Designing a minibinder against a RelE/ParE family toxin

An exposed protein strand offers backbone groups that need hydrogen-bond partners, while the greasy and charged side chains around it each ask for different company. A binder has to meet all of these demands with one fold. That is the problem at this site on a type II toxin-antitoxin system RelE/ParE family toxin from Actinomycetes, where an N-terminal strand lies beside a pair of helices.

The target sequence, which may be one domain of the protein: MALFTIEVEPEVRDWLRTLPPREFGVVDVHVGNLAEQSHLLRMPLARPLREGVQELRFTLPPRQVRITYYFAGDTRIVLLTTFCKTRQNERDQVNRAIEVKRICEQSHQPAAHDFSRKG

The starting design, a 69-residue minibinder: QALPDNERYSGTFDARDDRGRPATVEVIETGGRLIISVRAPDLAEARSLFPRFGREGLRQFEAARAAAQ

Folding the sequences together gives this model.
Amino acid sequence: MALFTIEVEPEVRDWLRTLPPREFGVVDVHVGNLAEQSHLLRMPLARPLREGVQELRFTLPPRQVRITYYFAGDTRIVLLTTFCKTRQNERDQVNRAIEVKRICEQSHQPAAHDFSRKG
Amino acid sequence: QALPDNERYSGTFDARDDRGRPATVEVIETGGRLIISVRAPDLAEARSLFPRFGREGLRQFEAARAAAQ
């Protein structure tokens, strides 16, 4: 038996919970596609950034949504940050996502989260 | 922050794919994170099942969370 996991950082979790049902469904389709296709997902739906951070790309009209993520090994994808694309803030958003990834790697080691023992 | 401070279980949801092969979905909220997992006979299958069963597991988790409030 093998386990595949999507881990959602607090910023993305909170954002998901603000969405009306229709918009949540759109996000769910895109995240599911990311899970299934993994590294095969390409522009325009996914774009590599820096430091192992990638961005998932889609529209919740009229907003151009980005969700940043990284691959934690081959069994786990971590959703880091979310933002709406503007002309001016792409570099700052990439830097922020990299910082969240760095903190996540230090604070959330997989062995510390063996939830199977509690279930 | 090295370890989560709190854990919240949602439970395990058993499922079968279109060919009757077993899968389970677990959704947990801990340390401010939401963790959605699919277990299947191999990793490729777990990934292919995630779009449907991860979605259903998350839907069930959110419903249970709302009912508990």

All structures and binding effects here are computed, and none is measured. In the starting model, the binder's third strand pairs with the target's strand from Ala2 to Val8, and the binder's helix lies across the neighboring surface. Each trial makes a swap in the baseline, the best design so far.

Does swapping tyrosine 9 to isoleucine raise the predicted affinity? No, it is about unchanged. This position is on the binder's first strand, and neither side chain makes steady contact with the target. Tyr9 stays.

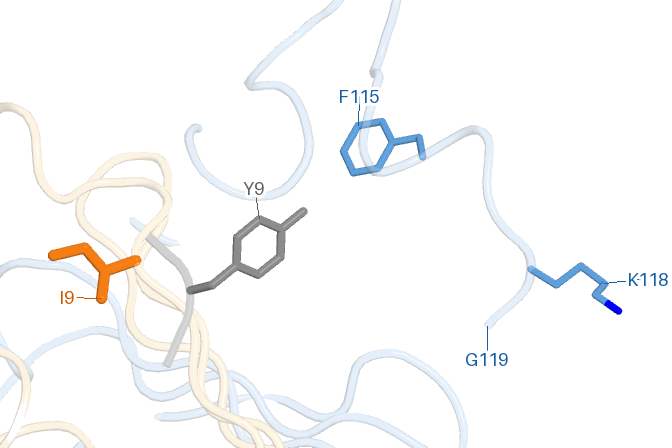
Tyrosine 9 to isoleucine near target Phe115, Lys118 and Gly119, with the old side chain gray, the new one orange and target residues blue. The close-ups each come from a single predicted structure, whose polar contacts are dashed; some don't hold up in repeat predictions, and the text doesn't count them.

Will the target be bound less tightly after glycine 32 to valine? Yes, far less tightly in the model. The binder's Gly32 sits in a loop, where its backbone hydrogen-bonds to target Arg13. Valine loses that bond and only grazes target Glu9, Pro10 and Arg13, and the binder shifts position. Glycine can adopt backbone angles that strain a branched residue, and this loop may depend on that freedom.

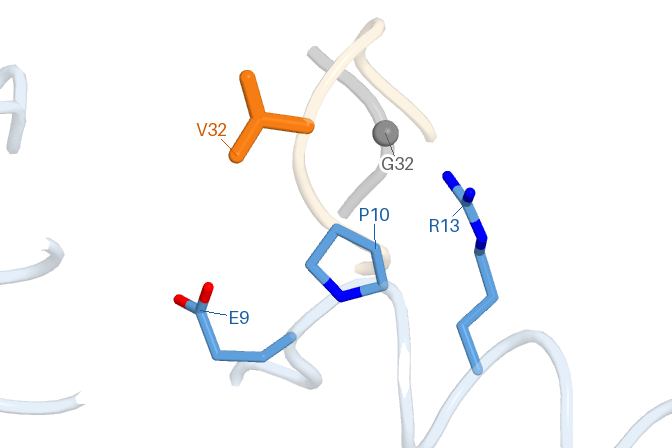
Glycine 32 to valine, with target Glu9, Pro10 and Arg13.

Is arginine 65 to isoleucine tolerated without loss of predicted affinity? No, affinity is lost. On the binder's helix, Arg65 rests against target Arg17 despite their like charges. Isoleucine keeps the contact and removes the repulsion, which sounds helpful. But the binder's Glu62 gives up its salt bridge to Arg17 and settles against target Phe24, and that lost pairing may outweigh the relief.

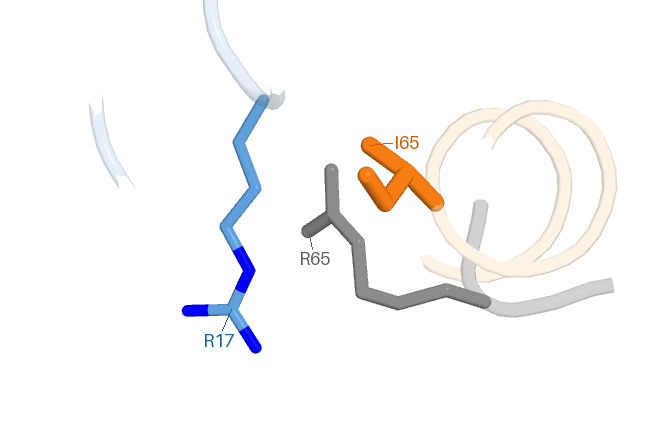
Arginine 65 to isoleucine beside target Arg17, with the old binder laid onto the new pose.

After leucine 43 to alanine, how well does this binder bind? Less well than before, the model predicts. Leu43, early in the binder's helix, nestles against target Phe4, Asp74 and Thr75. Alanine reaches none of them and merely brushes target Ala2, while the binder's Arg47 loses a hydrogen bond to the backbone of target Ala35. The spot seems to need a larger nonpolar side chain to fill it.

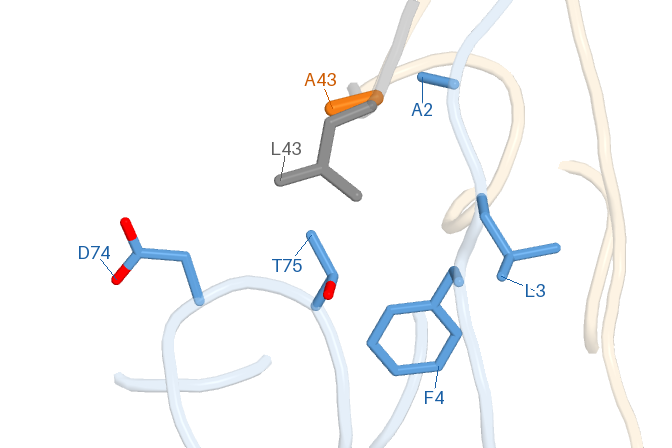
Leucine 43 to alanine, with target Ala2, Leu3, Phe4, Asp74 and Thr75.

Is the glutamate 62 to lysine variant a stronger binder than the baseline? No, it is predicted to be weaker. The salt bridge from the binder's helix to target Arg17 gives way to glancing contacts with target Leu16, Arg17, Leu19 and Phe24. Reversing the charge puts a cation beside an arginine, which probably adds to the cost of losing the bridge.

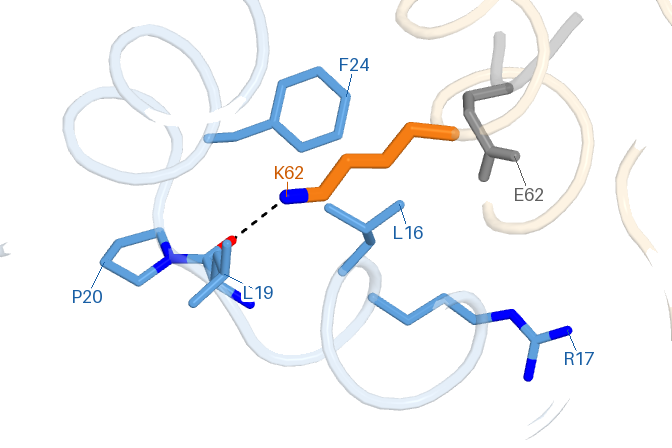
Glutamate 62 to lysine, with target Leu16, Arg17, Leu19, Pro20 and Phe24.

A quick check on phenylalanine 50 to valine: gain, loss or wash? A predicted loss. From the binder's helix, Phe50 covers target Phe4, Ile6 and Ala35, a nonpolar patch spanning strand and helix. Valine reaches only Ala35, and farther along, the binder's Arg65 stops leaning on target Arg17. Valine is hydrophobic too, so the likely shortfall is in size and shape.

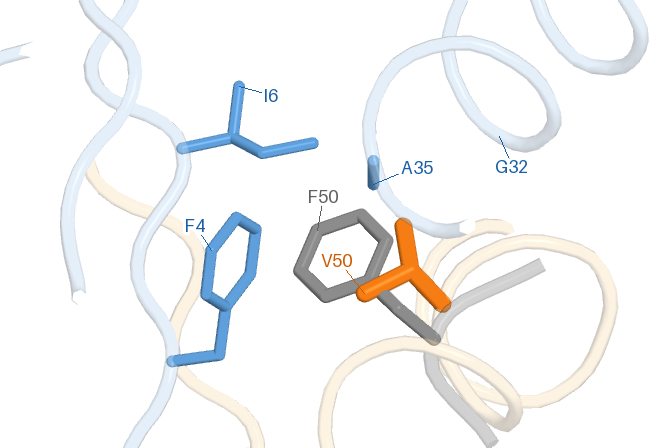
Phenylalanine 50 to valine, with target Phe4, Ile6, Gly32 and Ala35.

Is arginine 39 to lysine a swap that gains affinity? No, the prediction hardly moves. On the binder's pairing strand, both residues lie against target Met1 and Leu3, so a long side chain of either kind appears to serve. Elsewhere, the salt bridge from binder Arg55 to target Asp28 drops out with no evident penalty. The baseline keeps Arg39.

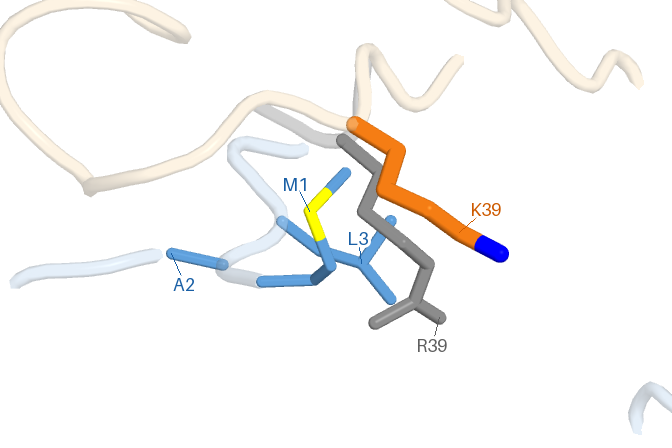
Arginine 39 to lysine, with target Met1, Ala2 and Leu3.

Does alanine 46 to arginine loosen the modelled grip on the target? Yes, by a large margin. Ala46, on the binder's helix, makes only the lightest contact with target Ala2 and Phe4. Arginine does press against Phe4, but the binder shifts, its Leu43 leaves target Asp74, and its Arg47 loses the hydrogen bond to target Ala35. There is probably too little room for a long, charged side chain here.

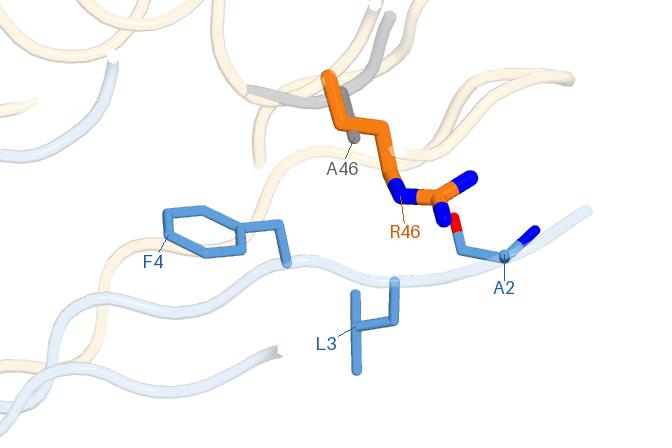
Alanine 46 to arginine, with target Ala2, Leu3 and Phe4.

Can the binder take arginine 33 to glutamine without losing affinity? Yes, predicted affinity holds about level. At the start of the binder's pairing strand, Arg33 lies against target Glu7 and Glu9 and forms a salt bridge with Glu7. Glutamine keeps the contact with Glu9 and hydrogen-bonds to it, perhaps trading one polar interaction for another of similar worth. The swap is not kept.

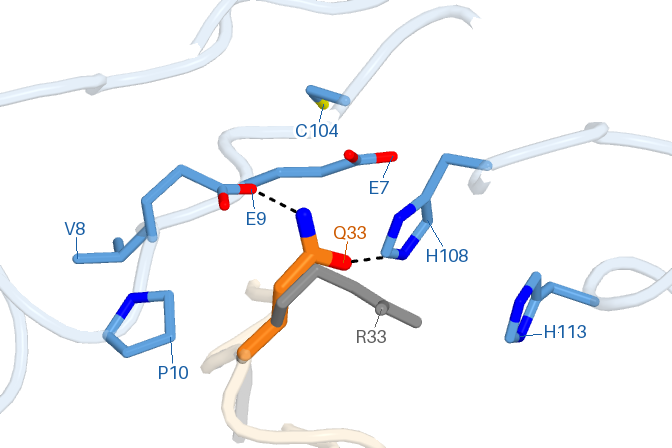
Arginine 33 to glutamine, with target Glu7, Val8, Glu9 and Pro10 among the residues drawn.

How well is the binder expected to bind after glutamate 62 to glycine? Less well than before. A backbone hydrogen bond to target Arg17 replaces the salt bridge. Glycine brings no repelling charge, so this result and the lysine one together suggest that the acidic side chain itself is valuable, although glycine may also loosen the binder's helix.

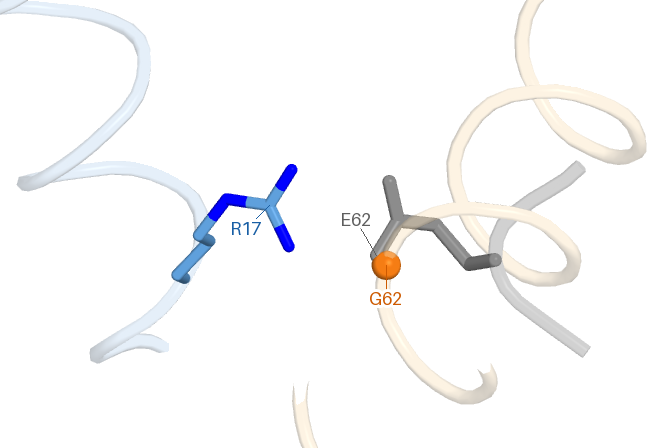
Glutamate 62 to glycine, with target Arg17.

Does arginine 65 to lysine make a stronger binder than the baseline? Yes, stronger by prediction, and it becomes the new baseline. Lysine still holds a positive charge near target Arg17 but no longer rests against it, and elsewhere the binder's Arg33 loses its packing against target Glu7. Unlike isoleucine, lysine leaves the binder's Glu62 bridged to Arg17. Easing the crowding while sparing that bridge may be the benefit, though the contacts do not establish it.

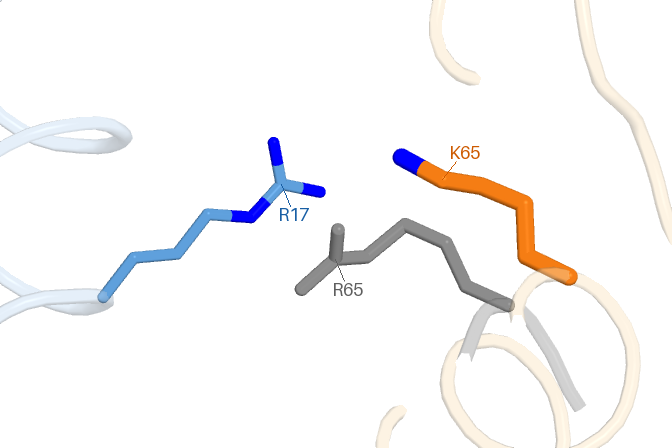
Arginine 65 to lysine, with target Arg17.

Is proline 22 to serine a gain, a loss or a wash? A predicted gain, so Ser22 joins Lys65 in the baseline. The position is on the binder's second strand, and neither residue has a steady contact with the target, so the contacts do not explain the result. Serine restores the backbone NH that proline lacks, which might suit the binder's own sheet.

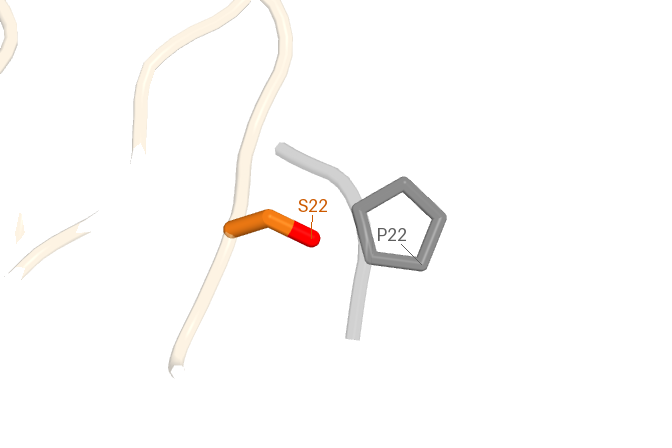
Proline 22 to serine, with no target residue close enough to be drawn.

Does aspartate 42 to serine improve the computed affinity? No, it stays much the same. In the loop leading into the binder's helix, either residue just skims target Ala2. The neighboring binder residue Pro41 picks up a contact with target Met1, to no clear benefit, and Asp42 remains.

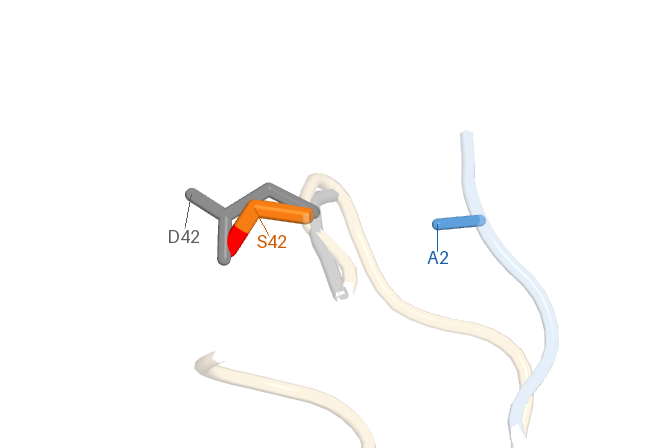
Aspartate 42 to serine, with target Ala2.

Will the target be held less tightly after leucine 34 to valine? No, about equally tightly in the model. On the binder's pairing strand, Leu34 makes a backbone hydrogen bond with target Val8 and lies against both Val8 and Arg13. Valine loses the side-chain contact with Val8 but keeps the rest, suggesting that the backbone pairing matters more than the extra reach. The baseline keeps leucine.

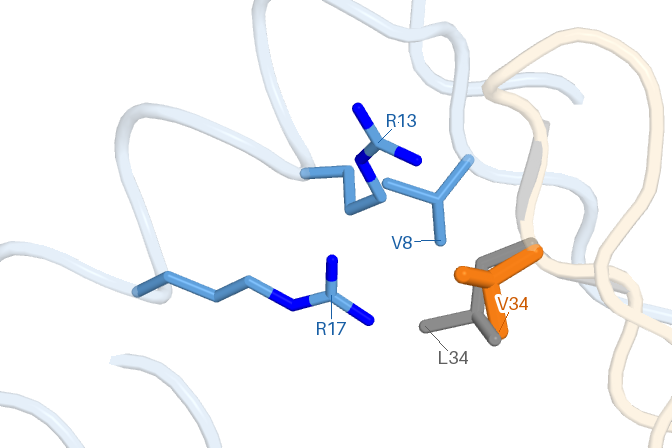
Leucine 34 to valine, with target Val8, Arg13 and Arg17.

Is arginine 55 to valine tolerated? No, predicted affinity falls. Valine still touches target Asp28 from the binder's helix but cannot form arginine's salt bridge. Added contacts, from binder Pro51 to target Glu36 and from binder Leu58 to target Phe24, do not make up the difference. The bridge also vanished harmlessly in the position 39 trial, so the cost may lie more broadly in putting a short, nonpolar group beside an acid.

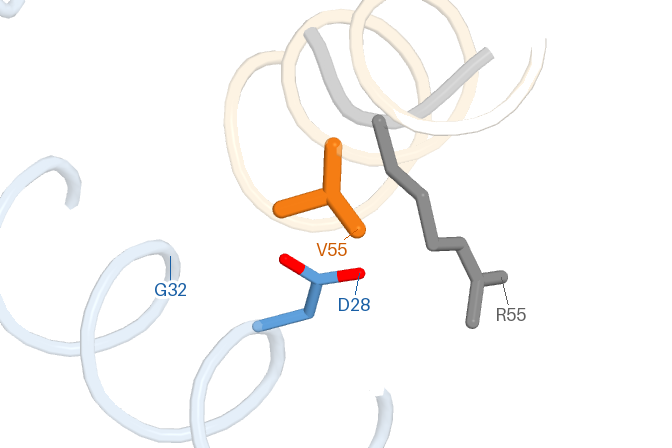
Arginine 55 to valine, with target Asp28 and Gly32.

After tyrosine 9 to methionine, how well should the binder bind? About as well as before, by the model's reckoning. Like tyrosine and isoleucine, methionine finds no lasting contact with the target from the binder's first strand, and the swap is left behind.

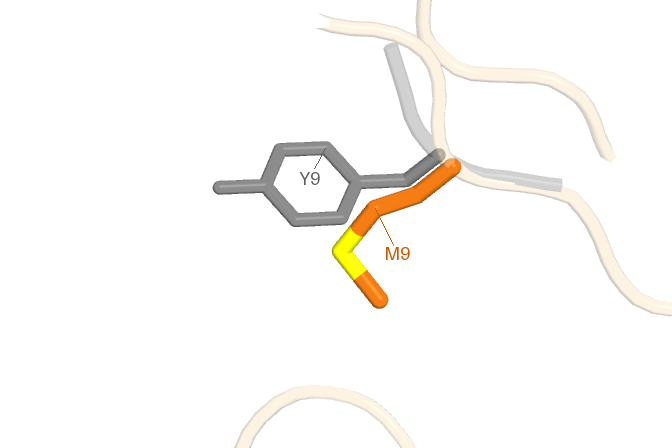
Tyrosine 9 to methionine, with no target residue close enough to be drawn.

The best design carries two swaps, arginine 65 to lysine and proline 22 to serine. It is predicted to bind better than the start, with a confidently modelled interface.

Its sequence: QALPDNERYSGTFDARDDRGRSATVEVIETGGRLIISVRAPDLAEARSLFPRFGREGLRQFEAAKAAAQ

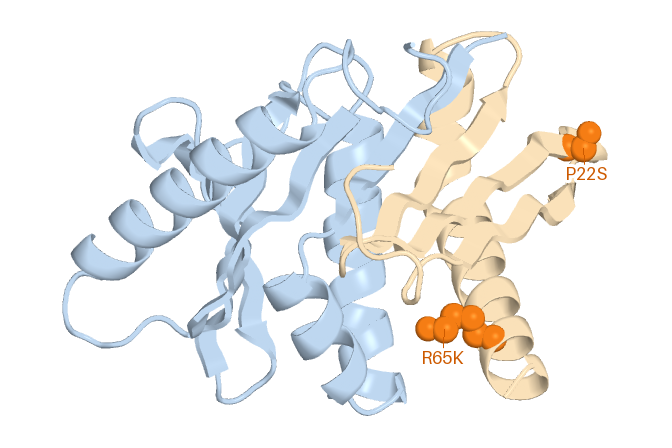
The whole final complex, with the target pale blue, the binder pale orange and the side chains that differ from the start as orange spheres.

The predictions favor a binder that pairs a strand with target Ala2, Phe4, Ile6 and Val8, through the backbones of its residues 40, 38, 36 and 34, with glycine at 32 in the preceding loop. That strand accepts some variety: glutamine at 33, valine at 34 or lysine at 39. The binder's helix is more demanding around target Phe4, where the model prefers bulky nonpolar residues at 43 and 50, leucine and phenylalanine, with a small alanine at 46.

Around this core, the predictions favor glutamate at binder position 62 facing target Arg17, arginine at 55 facing target Asp28, and lysine over arginine or isoleucine at 65. Away from the interface, serine is preferred to proline at 22. They argue against shrinking the nonpolar anchors, putting bulk at 32 or 46, and stripping or reversing the charges that complement the target's.